# Side chains at a nanobody's interface with a DUF433 protein

The surface covered by this nanobody consists of short helical stretches and neighbouring loops on its target, a DUF433 domain-containing protein. All structures and outcomes here are computed predictions about that interface, not measurements.

Target sequence: MAEDLLALVVADPTVGHGQACIRGTRVPVSVVLDCLADGMSDGEIIAEYPSLTVSGIRAAAAYGARLAREDLVPLRTAP

Starting nanobody: EVQLLESGGGEVQPGGSLRLSCAASGFTLSDYQMHWYRQAPGKQREWVSTIGDEGYILYAESVKGRFTISRDNAKNTLYLQMSSLRAEDTAVYYCARNDLADEGIAVWGQGTLVTVKP

Predicted starting complex, target first:
Amino acid sequence: MAEDLLALVVADPTVGHGQACIRGTRVPVSVVLDCLADGMSDGEIIAEYPSLTVSGIRAAAAYGARLAREDLVPLRTAP
Amino acid sequence: EVQLLESGGGEVQPGGSLRLSCAASGFTLSDYQMHWYRQAPGKQREWVSTIGDEGYILYAESVKGRFTISRDNAKNTLYLQMSSLRAEDTAVYYCARNDLADEGIAVWGQGTLVTVKP
């Protein structure tokens, strides 16, 4: 389950230069991380981006943690 | 065909209670994140509550402690139990389903009107 969270992070070629996004939402991981850094609750984030799920928000955090460890995270291209 | 149909709205006095229902057809409600929204006249549509497919429940601060979202998977129906109703709760209430193919809510119900009389 926790390792499956990274499967929710995809590269979306229609967003920026293929930015990491939450699968099915076109919401960049960076936007979700900014919301978290601003102290927004899950409900506040979903109110702003209703396509996100709680798992998607956790996926953004998991991706950021992997990048902070300098792990390479292979991403699938968004369909 | 995917459809959502709200019911249970009506007129109520301040402090009163109502239970809204949202009957889902064409999909299994428990497989999706489901929402309640409301829209008062002249205002933007406002998020009220969310129940996730994993069972997470979230509320807007304005309704926390007064509203309860739930679902009955056997009936494929979403509920919003409203209590301690106030004049500012007057709105058309909508249920909504996420759609992973779009950037937001893909399926909306027609709405049910809740009026809290002064």
């Amino acid at each position: 389950m926790a390792e499956d969270l990274l499967a929710l992070v995809v590269a979306d070629p229609t967003v920026g230069h293929g930015q990491a996004c939450i699968r099915g939402t076109r919401v960049p991981v960076s936007v979700v991380l900014d919301c978290l850094a601003d102290g927004m609750s899950d409900g506040e984030i979903i109110a702003e981006y209703p396509s996100l799920t709680v798992s998607g928000i956790r996926a953004a955090a998991a991706y950021g943690a992997r990048l902070a460890r300098e792990d390479l995270v292979p991403l699938r291209t968004a369909p | 065909e995917v459809q959502l149909l709200e019911s249970g709205g009506g007129e109520v006095q301040p402090g009163g209670s109502l239970r809204l229902s949202c009957a889902a057809s064409g999909f299994t409600l428990s497989d999706y994140q489901m929402h309640w929204y409301r829209q008062a006249p002249g205002k933007q549509r406002e998020w009220v509550s969310t129940i996730g497919d994993e069972g997470y429940i979230l509320y807007a601060e304005s309704v926390k402690g007064r509203f309860t979202i739930s679902r009955d998977n056997a009936k494929n129906t979403l509920y919003l139990q409203m209590s301690s109703l106030r004049a500012e709760d007057t709105a058309v209430y909508y249920c909504a389903r996420n759609d992973l193919a779009d950037e937001g809510i893909a399926v909306w119900g027609q709405g049910t009107l809740v009026t809290v009389k002064p």

Numbering runs sequentially along each chain. Every replacement is made in the binder, and each mutant is compared with the working design, the best so far.

## 1. p.Ala101Tyr

Ala101 in CDR3 grazes target Gly24. Does p.Ala101Tyr make a weaker binder?

Not weaker, just about equivalent in the prediction, so the working design stays. The tyrosine rests against target Arg26 without evident benefit.

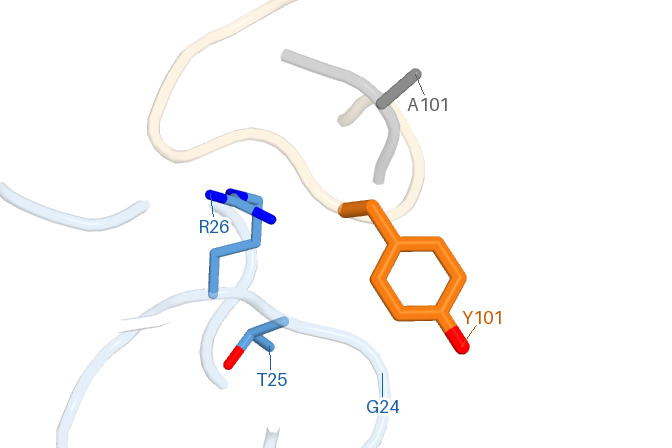
Position 101 (p.Ala101Tyr) is overlaid on the new pose near target Gly24, Thr25 and Arg26, with the old side chain gray, the new orange and the target blue. Throughout, dashed lines are the polar contacts of just the one model drawn; a bond that most other predictions lack is treated as absent in the text.

## 2. p.Gln33Asn

Gln33 in CDR1 hydrogen-bonds to the backbone of target Leu52. Would p.Gln33Asn bind better or worse?

Worse; predicted binding drops, and no reliable pose emerges. Asparagine keeps the amide but is one carbon shorter, so it may not reach that backbone.

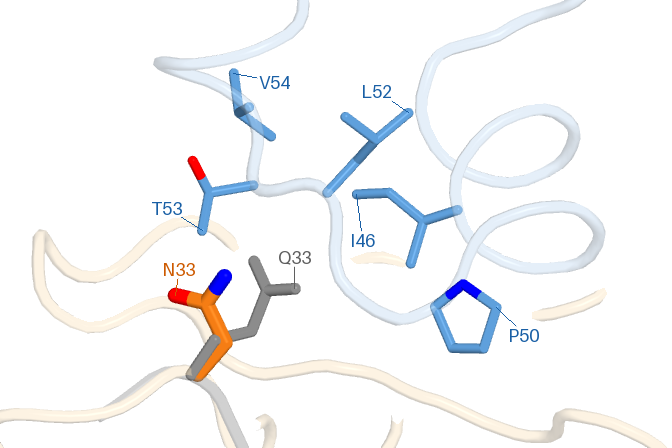
The p.Gln33Asn mutant is laid onto the earlier pose, near target Pro50, Leu52 and Thr53.

## 3. p.Asn98Ser + p.Ala101Tyr + p.Ala106Leu

In CDR3, Asn98 lies against target Ser51, Ala101 grazes target Gly24, and Ala106 has no steady partner. Do these replacements reduce affinity?

No, computed affinity stays about level, and none is kept. Ser98 hydrogen-bonds to the target's Pro50 backbone, and Tyr101 forms a backbone-to-backbone bond with target Gly24. Leu106 meets target Pro50 while Ile105 loses it, suggesting an even trade.

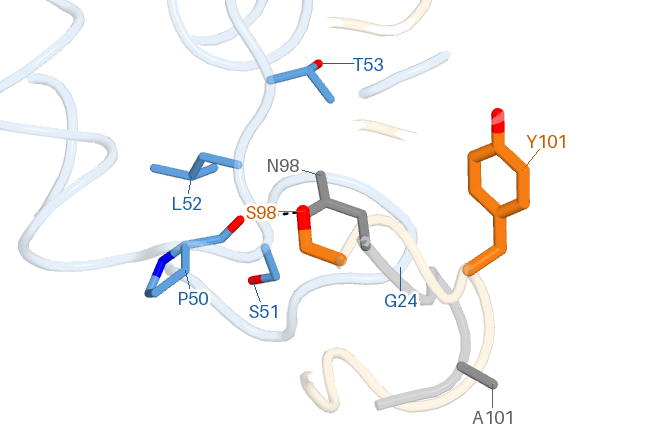
Replacements p.Asn98Ser + p.Ala101Tyr appear with target Gly24, Pro50 and Ser51.

## 4. p.Tyr56Leu + p.Asn98Ser + p.Ile105Asn

Tyr56 in CDR2, Asn98 and Ile105 rest on target Val54, Ser51 and Pro50, respectively. Is this mutant likely to be stickier?

No, it is predicted to be less sticky, and its placement is uncertain. Losing an aromatic ring and putting a polar group beside proline may both cost nonpolar contact.

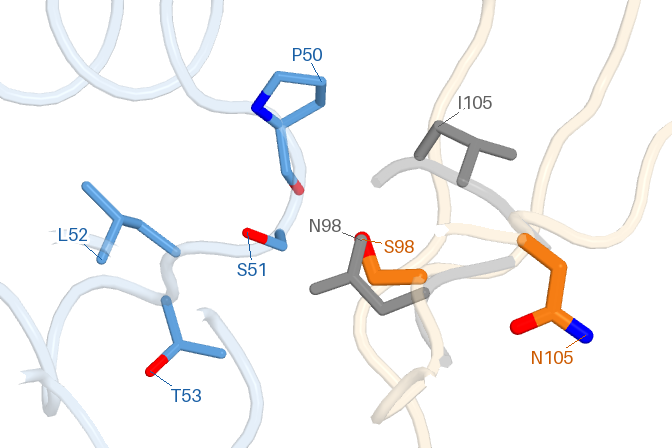
Replacements p.Asn98Ser + p.Ile105Asn are laid onto the earlier pose, beside target Pro50 and Ser51.

## 5. p.Asn98Arg + p.Ile105Pro

Asn98 sits against target Ser51, and Ile105 against target Pro50. Does replacing both weaken the binder?

Not weaker; it is predicted to be stronger, in fact, and becomes the working design. Arg98 hydrogen-bonds to the target's Ser51 backbone and lies along Ser51 and Thr53, while Pro105 makes no steady contact. Arginine's reach and hydrogen-bond donors plausibly suit this loop, though neither replacement is isolated here.

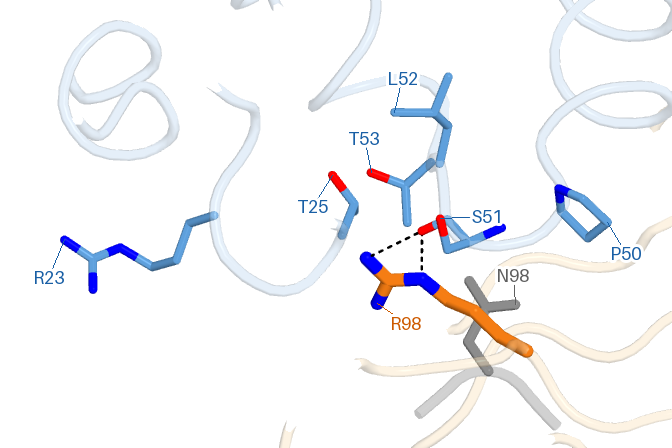
Replacement p.Asn98Arg is shown with target Pro50 through Thr53.

## 6. p.Leu100Tyr + p.Ala101Tyr

Leu100 brushes target Gly24, with which Ala101 now shares a backbone hydrogen bond. Would two tyrosines here bind better or worse?

Worse; modelled binding drops. Both only skim target Gly24, Tyr101 also brushes target Thr25, and the backbone bond disappears. Adjacent bulky rings may keep CDR3 from seating closely.

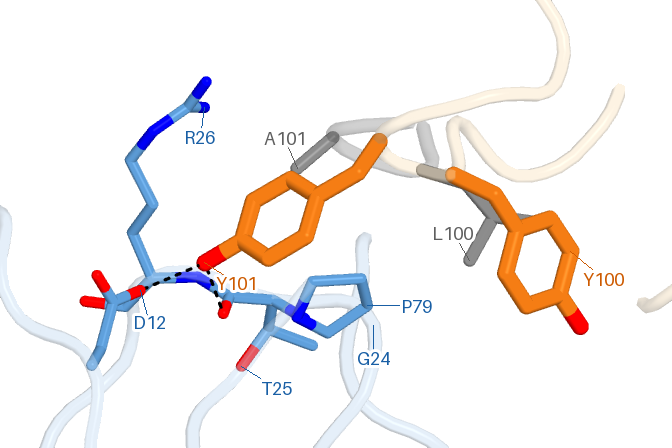
Replacements p.Leu100Tyr + p.Ala101Tyr appear with target Gly24, Thr25 and Arg26.

## 7. p.Tyr56Gln + p.Arg98Ser

Tyr56 covers target Thr53 and Val54, bonding to the latter's backbone, while Arg98 engages target Ser51 and Thr53. Does this pair of replacements reduce affinity?

Yes, predicted affinity falls sharply, with no dependable pose. The smaller side chains probably give up both footholds around target Thr53.

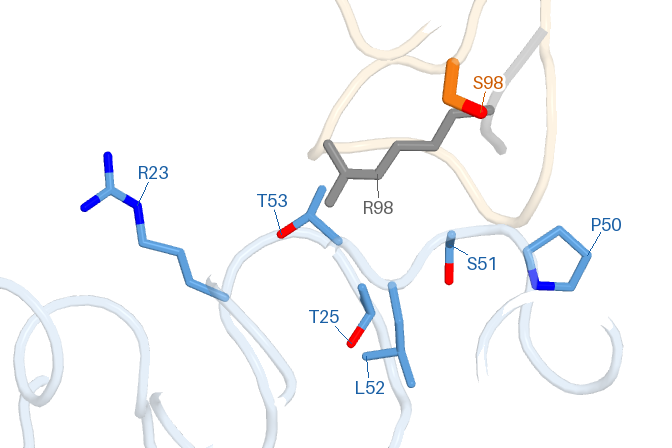
Replacement p.Arg98Ser is shown with target Pro50 through Thr53.

## 8. p.Asp99Gly

Asp99 in CDR3 makes only glancing contact with target Ser51. Is p.Asp99Gly likely to make the binder stickier?

No, it is expected to be far less sticky, and cannot be placed reliably. So slight a contact does not explain the loss; glycine may loosen this version of CDR3.

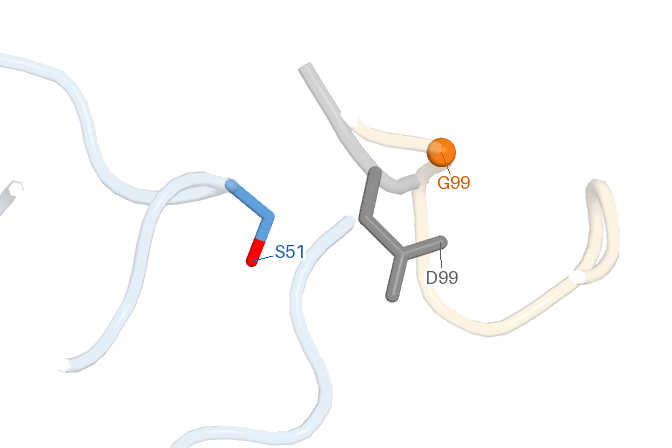
Replacement p.Asp99Gly appears beside target Ser51.

## 9. p.Tyr56Thr + p.Asp99Gly

Tyr56 holds target Thr53 and Val54, and Asp99 grazes target Ser51. Do these replacements make a weaker binder?

Yes, a far weaker one by prediction, with no settled pose. Because p.Asp99Gly alone is already so costly, threonine's share is unknown.

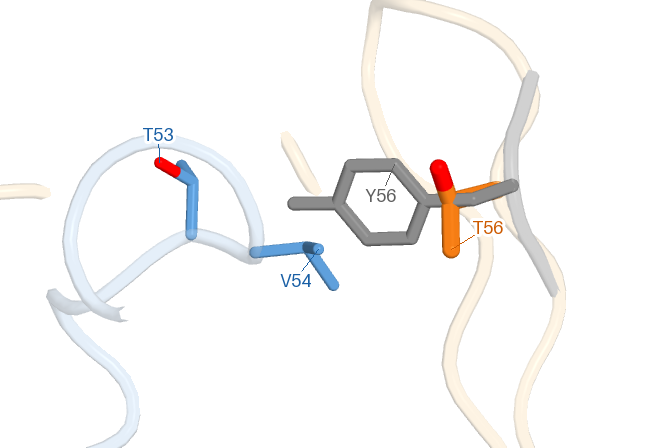
Replacement p.Tyr56Thr is laid onto the earlier pose, beside target Thr53 and Val54.

## 10. p.Tyr56Asn + p.Arg98Gly + p.Ala101Val

Tyr56, Arg98 and Ala101 hydrogen-bond to the target backbone at Val54, Ser51 and Gly24, respectively. If you ordered this mutant, should you expect better or worse binding?

Much worse, by computation, and no trustworthy pose results. Removing two large contacting side chains is a likely cause, though valine's effect cannot be separated.

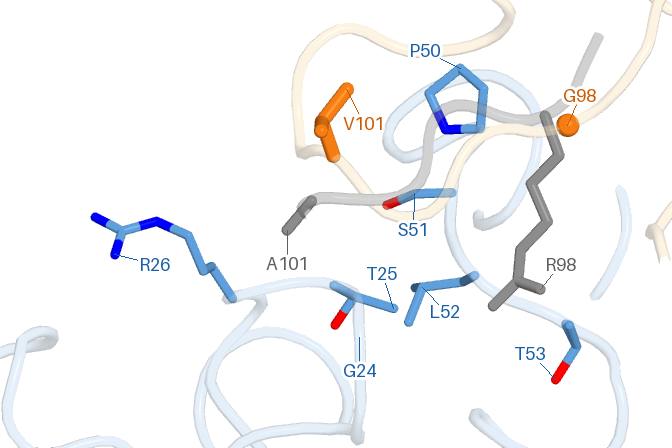
Replacements p.Arg98Gly + p.Ala101Val appear with target Gly24, Ser51 and Thr53.

## 11. p.Asp99Gly + p.Ala101Tyr + p.Gly104Pro

Asp99 brushes target Ser51, Ala101 pairs backbones with target Gly24, and Gly104 has no consistent contact. Do these CDR3 replacements reduce affinity?

No, they raise predicted affinity, and all three enter the working design. Tyr101 keeps the backbone bond and spreads over target Gly24, Thr25 and Arg26. Gly99 and Pro104 merely graze target Ser51 and Pro50, respectively.

In earlier backgrounds, Gly99 alone is harmful and Tyr101 alone neutral, so context matters. Perhaps flexible glycine and rigid proline together reshape the loop to seat the ring.

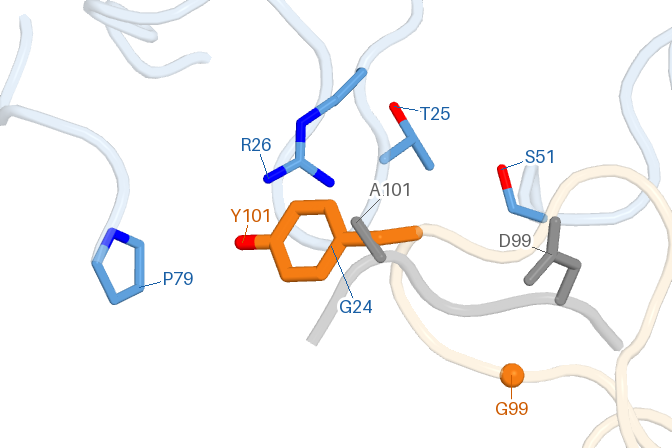
Replacements p.Asp99Gly + p.Ala101Tyr are shown with target Gly24, Thr25, Arg26 and Ser51.

## 12. p.Arg98His + p.Tyr101Leu

Arg98 engages target Ser51 and Thr53, while Tyr101 covers target Gly24 through Arg26. Is this mutant likely to be stickier?

No, it is modelled as far less sticky. Leu101 retains the tyrosine's contacts, but His98 leans on target Pro50 and loses the arginine's. That points to position 98 as the likelier cause.

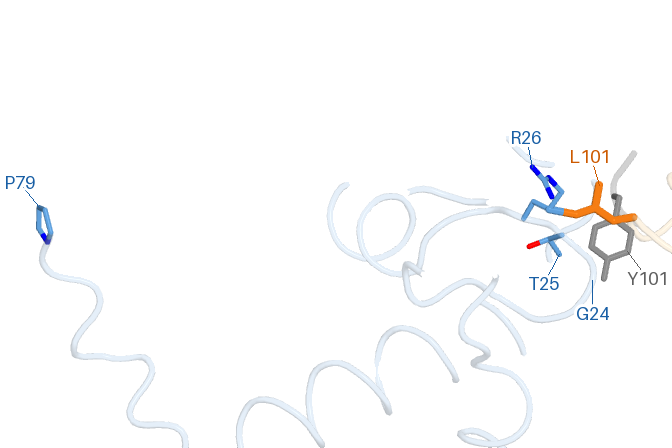
Replacement p.Tyr101Leu appears with target Gly24, Thr25, Arg26 and Pro79.

## 13. p.Pro105Ile

Pro105 now rests against target Pro50. Does p.Pro105Ile, restoring the starting residue, weaken the binder?

Not weaker; it is predicted to be far stronger and becomes the working design. Ile105 also contacts target Pro50, and Tyr101 gains a side-chain hydrogen bond to the target's Gly24 backbone. Isoleucine may supply nonpolar contact while freeing the loop to settle. This also suggests that arginine drives the gain in mutant 5.

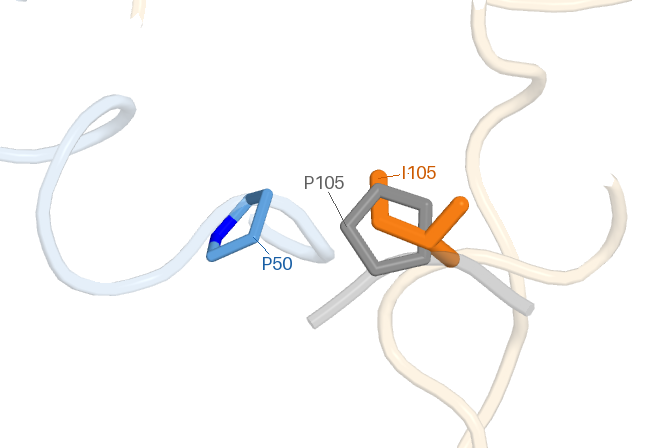
Replacement p.Pro105Ile is shown beside target Pro50.

## 14. p.Arg98Lys + p.Tyr101Phe

Arg98 bonds to target Ser51, while Tyr101 bonds to target Gly24 and also touches the target's Thr25, Arg26 and Pro79. Would this mutant bind better or worse?

Far worse; computed binding drops steeply. Lys98 keeps arginine's contacts. Phe101 keeps the backbone pairing but loses the side-chain bond and the contact with target Pro79. The missing hydroxyl is a plausible cause, although lysine may also contribute.

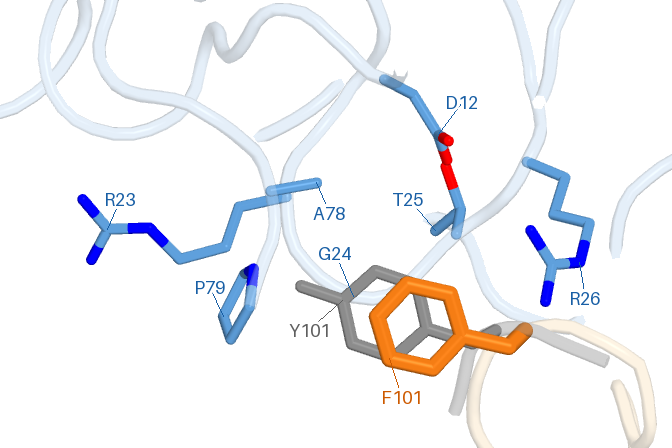
Replacement p.Tyr101Phe appears with target Gly24, Arg26 and Pro79.

## 15. p.Arg98Pro

Arg98 lies along target Ser51 and Thr53, bonding to the former's backbone. Does p.Arg98Pro reduce affinity?

Yes, it greatly reduces predicted affinity. Pro98 touches target Pro50 instead, while target Gly24 loses its contact with Leu100 and its hydrogen bonds with Tyr101. Proline cannot donate a hydrogen bond and probably displaces the neighbouring stretch of CDR3.

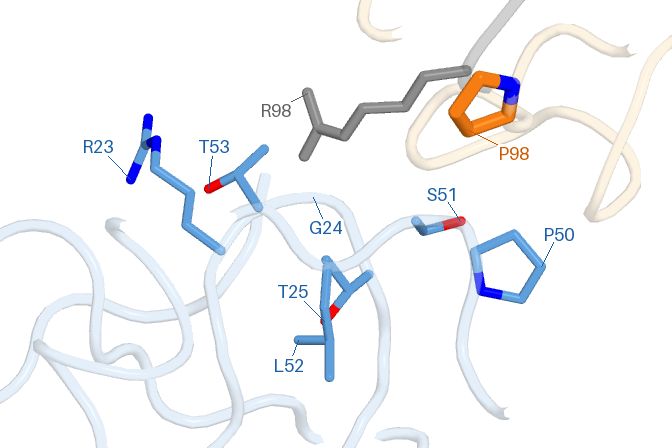
Replacement p.Arg98Pro is shown with target Gly24, Pro50, Ser51 and Thr53.

## 16. p.His35Phe + p.Arg98Leu

His35 in CDR1 rests on target Pro50 and bonds to its backbone, as Arg98 does with target Ser51. Is replacing both likely to make the binder stickier?

No, it is expected to be much less sticky. Phe35 meets target Ile46 and Pro50, and Leu98 meets target Pro50 and Ser51, but neither hydrogen-bonds. Gln33 loses target Thr53, and both Leu100's contact and Tyr101's backbone pairing with target Gly24 disappear. Nonpolar contact seems a poor substitute for these bonds.

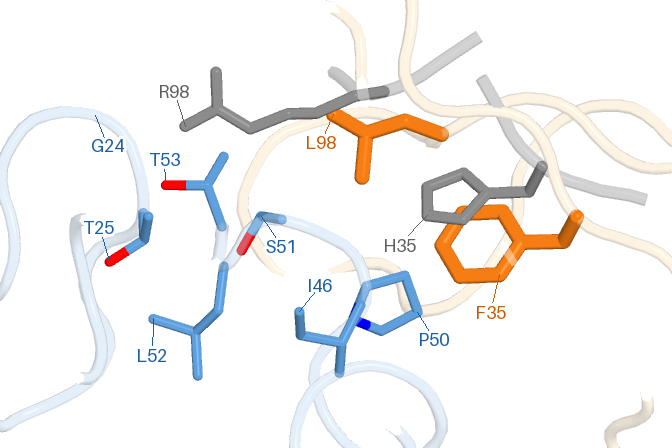
Replacements p.His35Phe + p.Arg98Leu appear with target Ile46, Pro50 and Ser51.

## 17. p.Arg98Leu

Arg98 spans target Ser51 and Thr53. Does p.Arg98Leu alone make a weaker binder?

Yes, far weaker in the prediction, with no convincing pose. Leucine is costly even with His35 intact, presumably because it lacks arginine's length and polar tip.

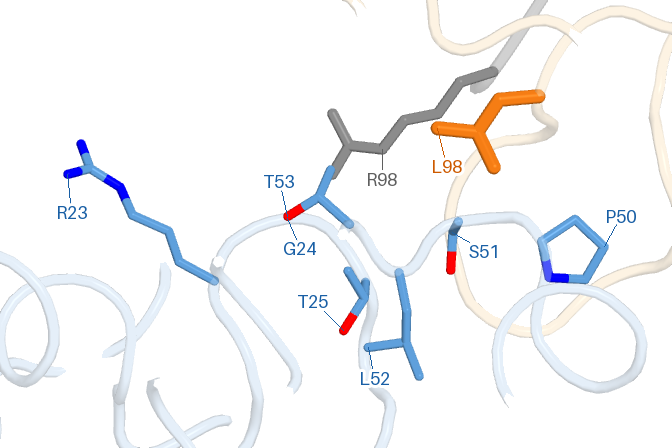
Replacement p.Arg98Leu is shown with target Pro50 through Thr53.

## 18. p.Glu54Arg + p.Tyr101Phe

Binder Glu54 in CDR2 skims target Ser55, while Tyr101 bonds to target Gly24 and reaches target Pro79. Would this mutant bind better or worse?

Far worse, as modelled. Arg54 finds no steady partner, and Phe101 again loses the side-chain bond and target Pro79, although binder Asp102 gains contact with target Arg26. The echo of mutant 14 implicates the hydroxyl, but the charge reversal could matter too.

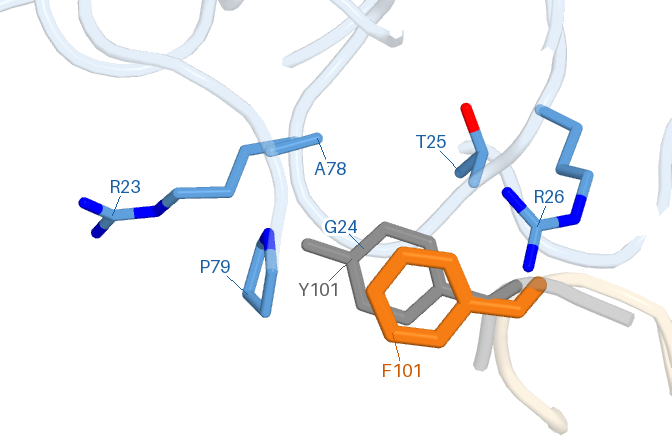
Replacement p.Tyr101Phe appears with target Gly24, Thr25, Arg26 and Pro79.

## What this target wants from a binder

Mutant 13 is the best overall, with a confidently modelled interface and far better predicted binding than the start. It carries p.Asn98Arg + p.Asp99Gly + p.Ala101Tyr + p.Gly104Pro.

Final sequence: EVQLLESGGGEVQPGGSLRLSCAASGFTLSDYQMHWYRQAPGKQREWVSTIGDEGYILYAESVKGRFTISRDNAKNTLYLQMSSLRAEDTAVYYCARRGLYDEPIAVWGQGTLVTVKP

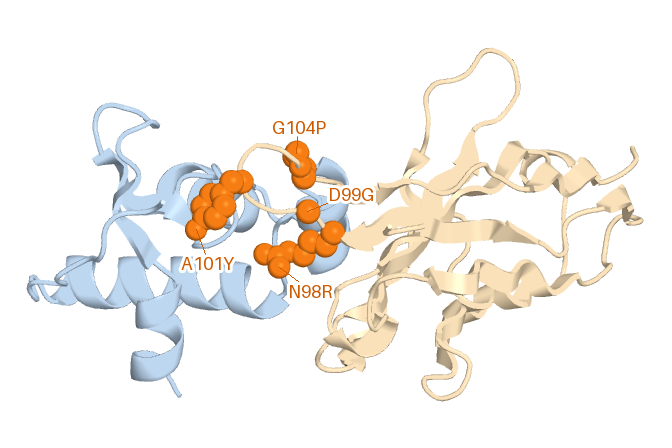
The whole final complex shows the target in pale blue, the binder in pale orange and side chains differing from the start as orange spheres.

The predictions favor side chains that hydrogen-bond to exposed target backbone while lying against it. The clearest case is the long Arg98 at target Ser51. Gln33 reaches the target backbone at Pro50 and Leu52, and His35 at Pro50. Tyr56 and Tyr101 combine aromatic surface with bonds to target Val54 and Gly24, respectively, though they and His35 are only ever removed alongside other replacements.

Around these, nonpolar Pro104 and Ile105 cover target Pro50, with isoleucine preferred over proline at 105. Framework Trp47 and Leu58 rest on the target helix around Gly43, and Asp102 forms a salt bridge with target Arg26; these three positions go untested.

The predictions disfavor shortening Gln33, putting leucine or proline at 98, pairing tyrosines at 100 and 101, and probably removing Tyr101's hydroxyl. Glycine at 99 is favored only in the company of Tyr101 and Pro104, so these CDR3 residues are best judged together.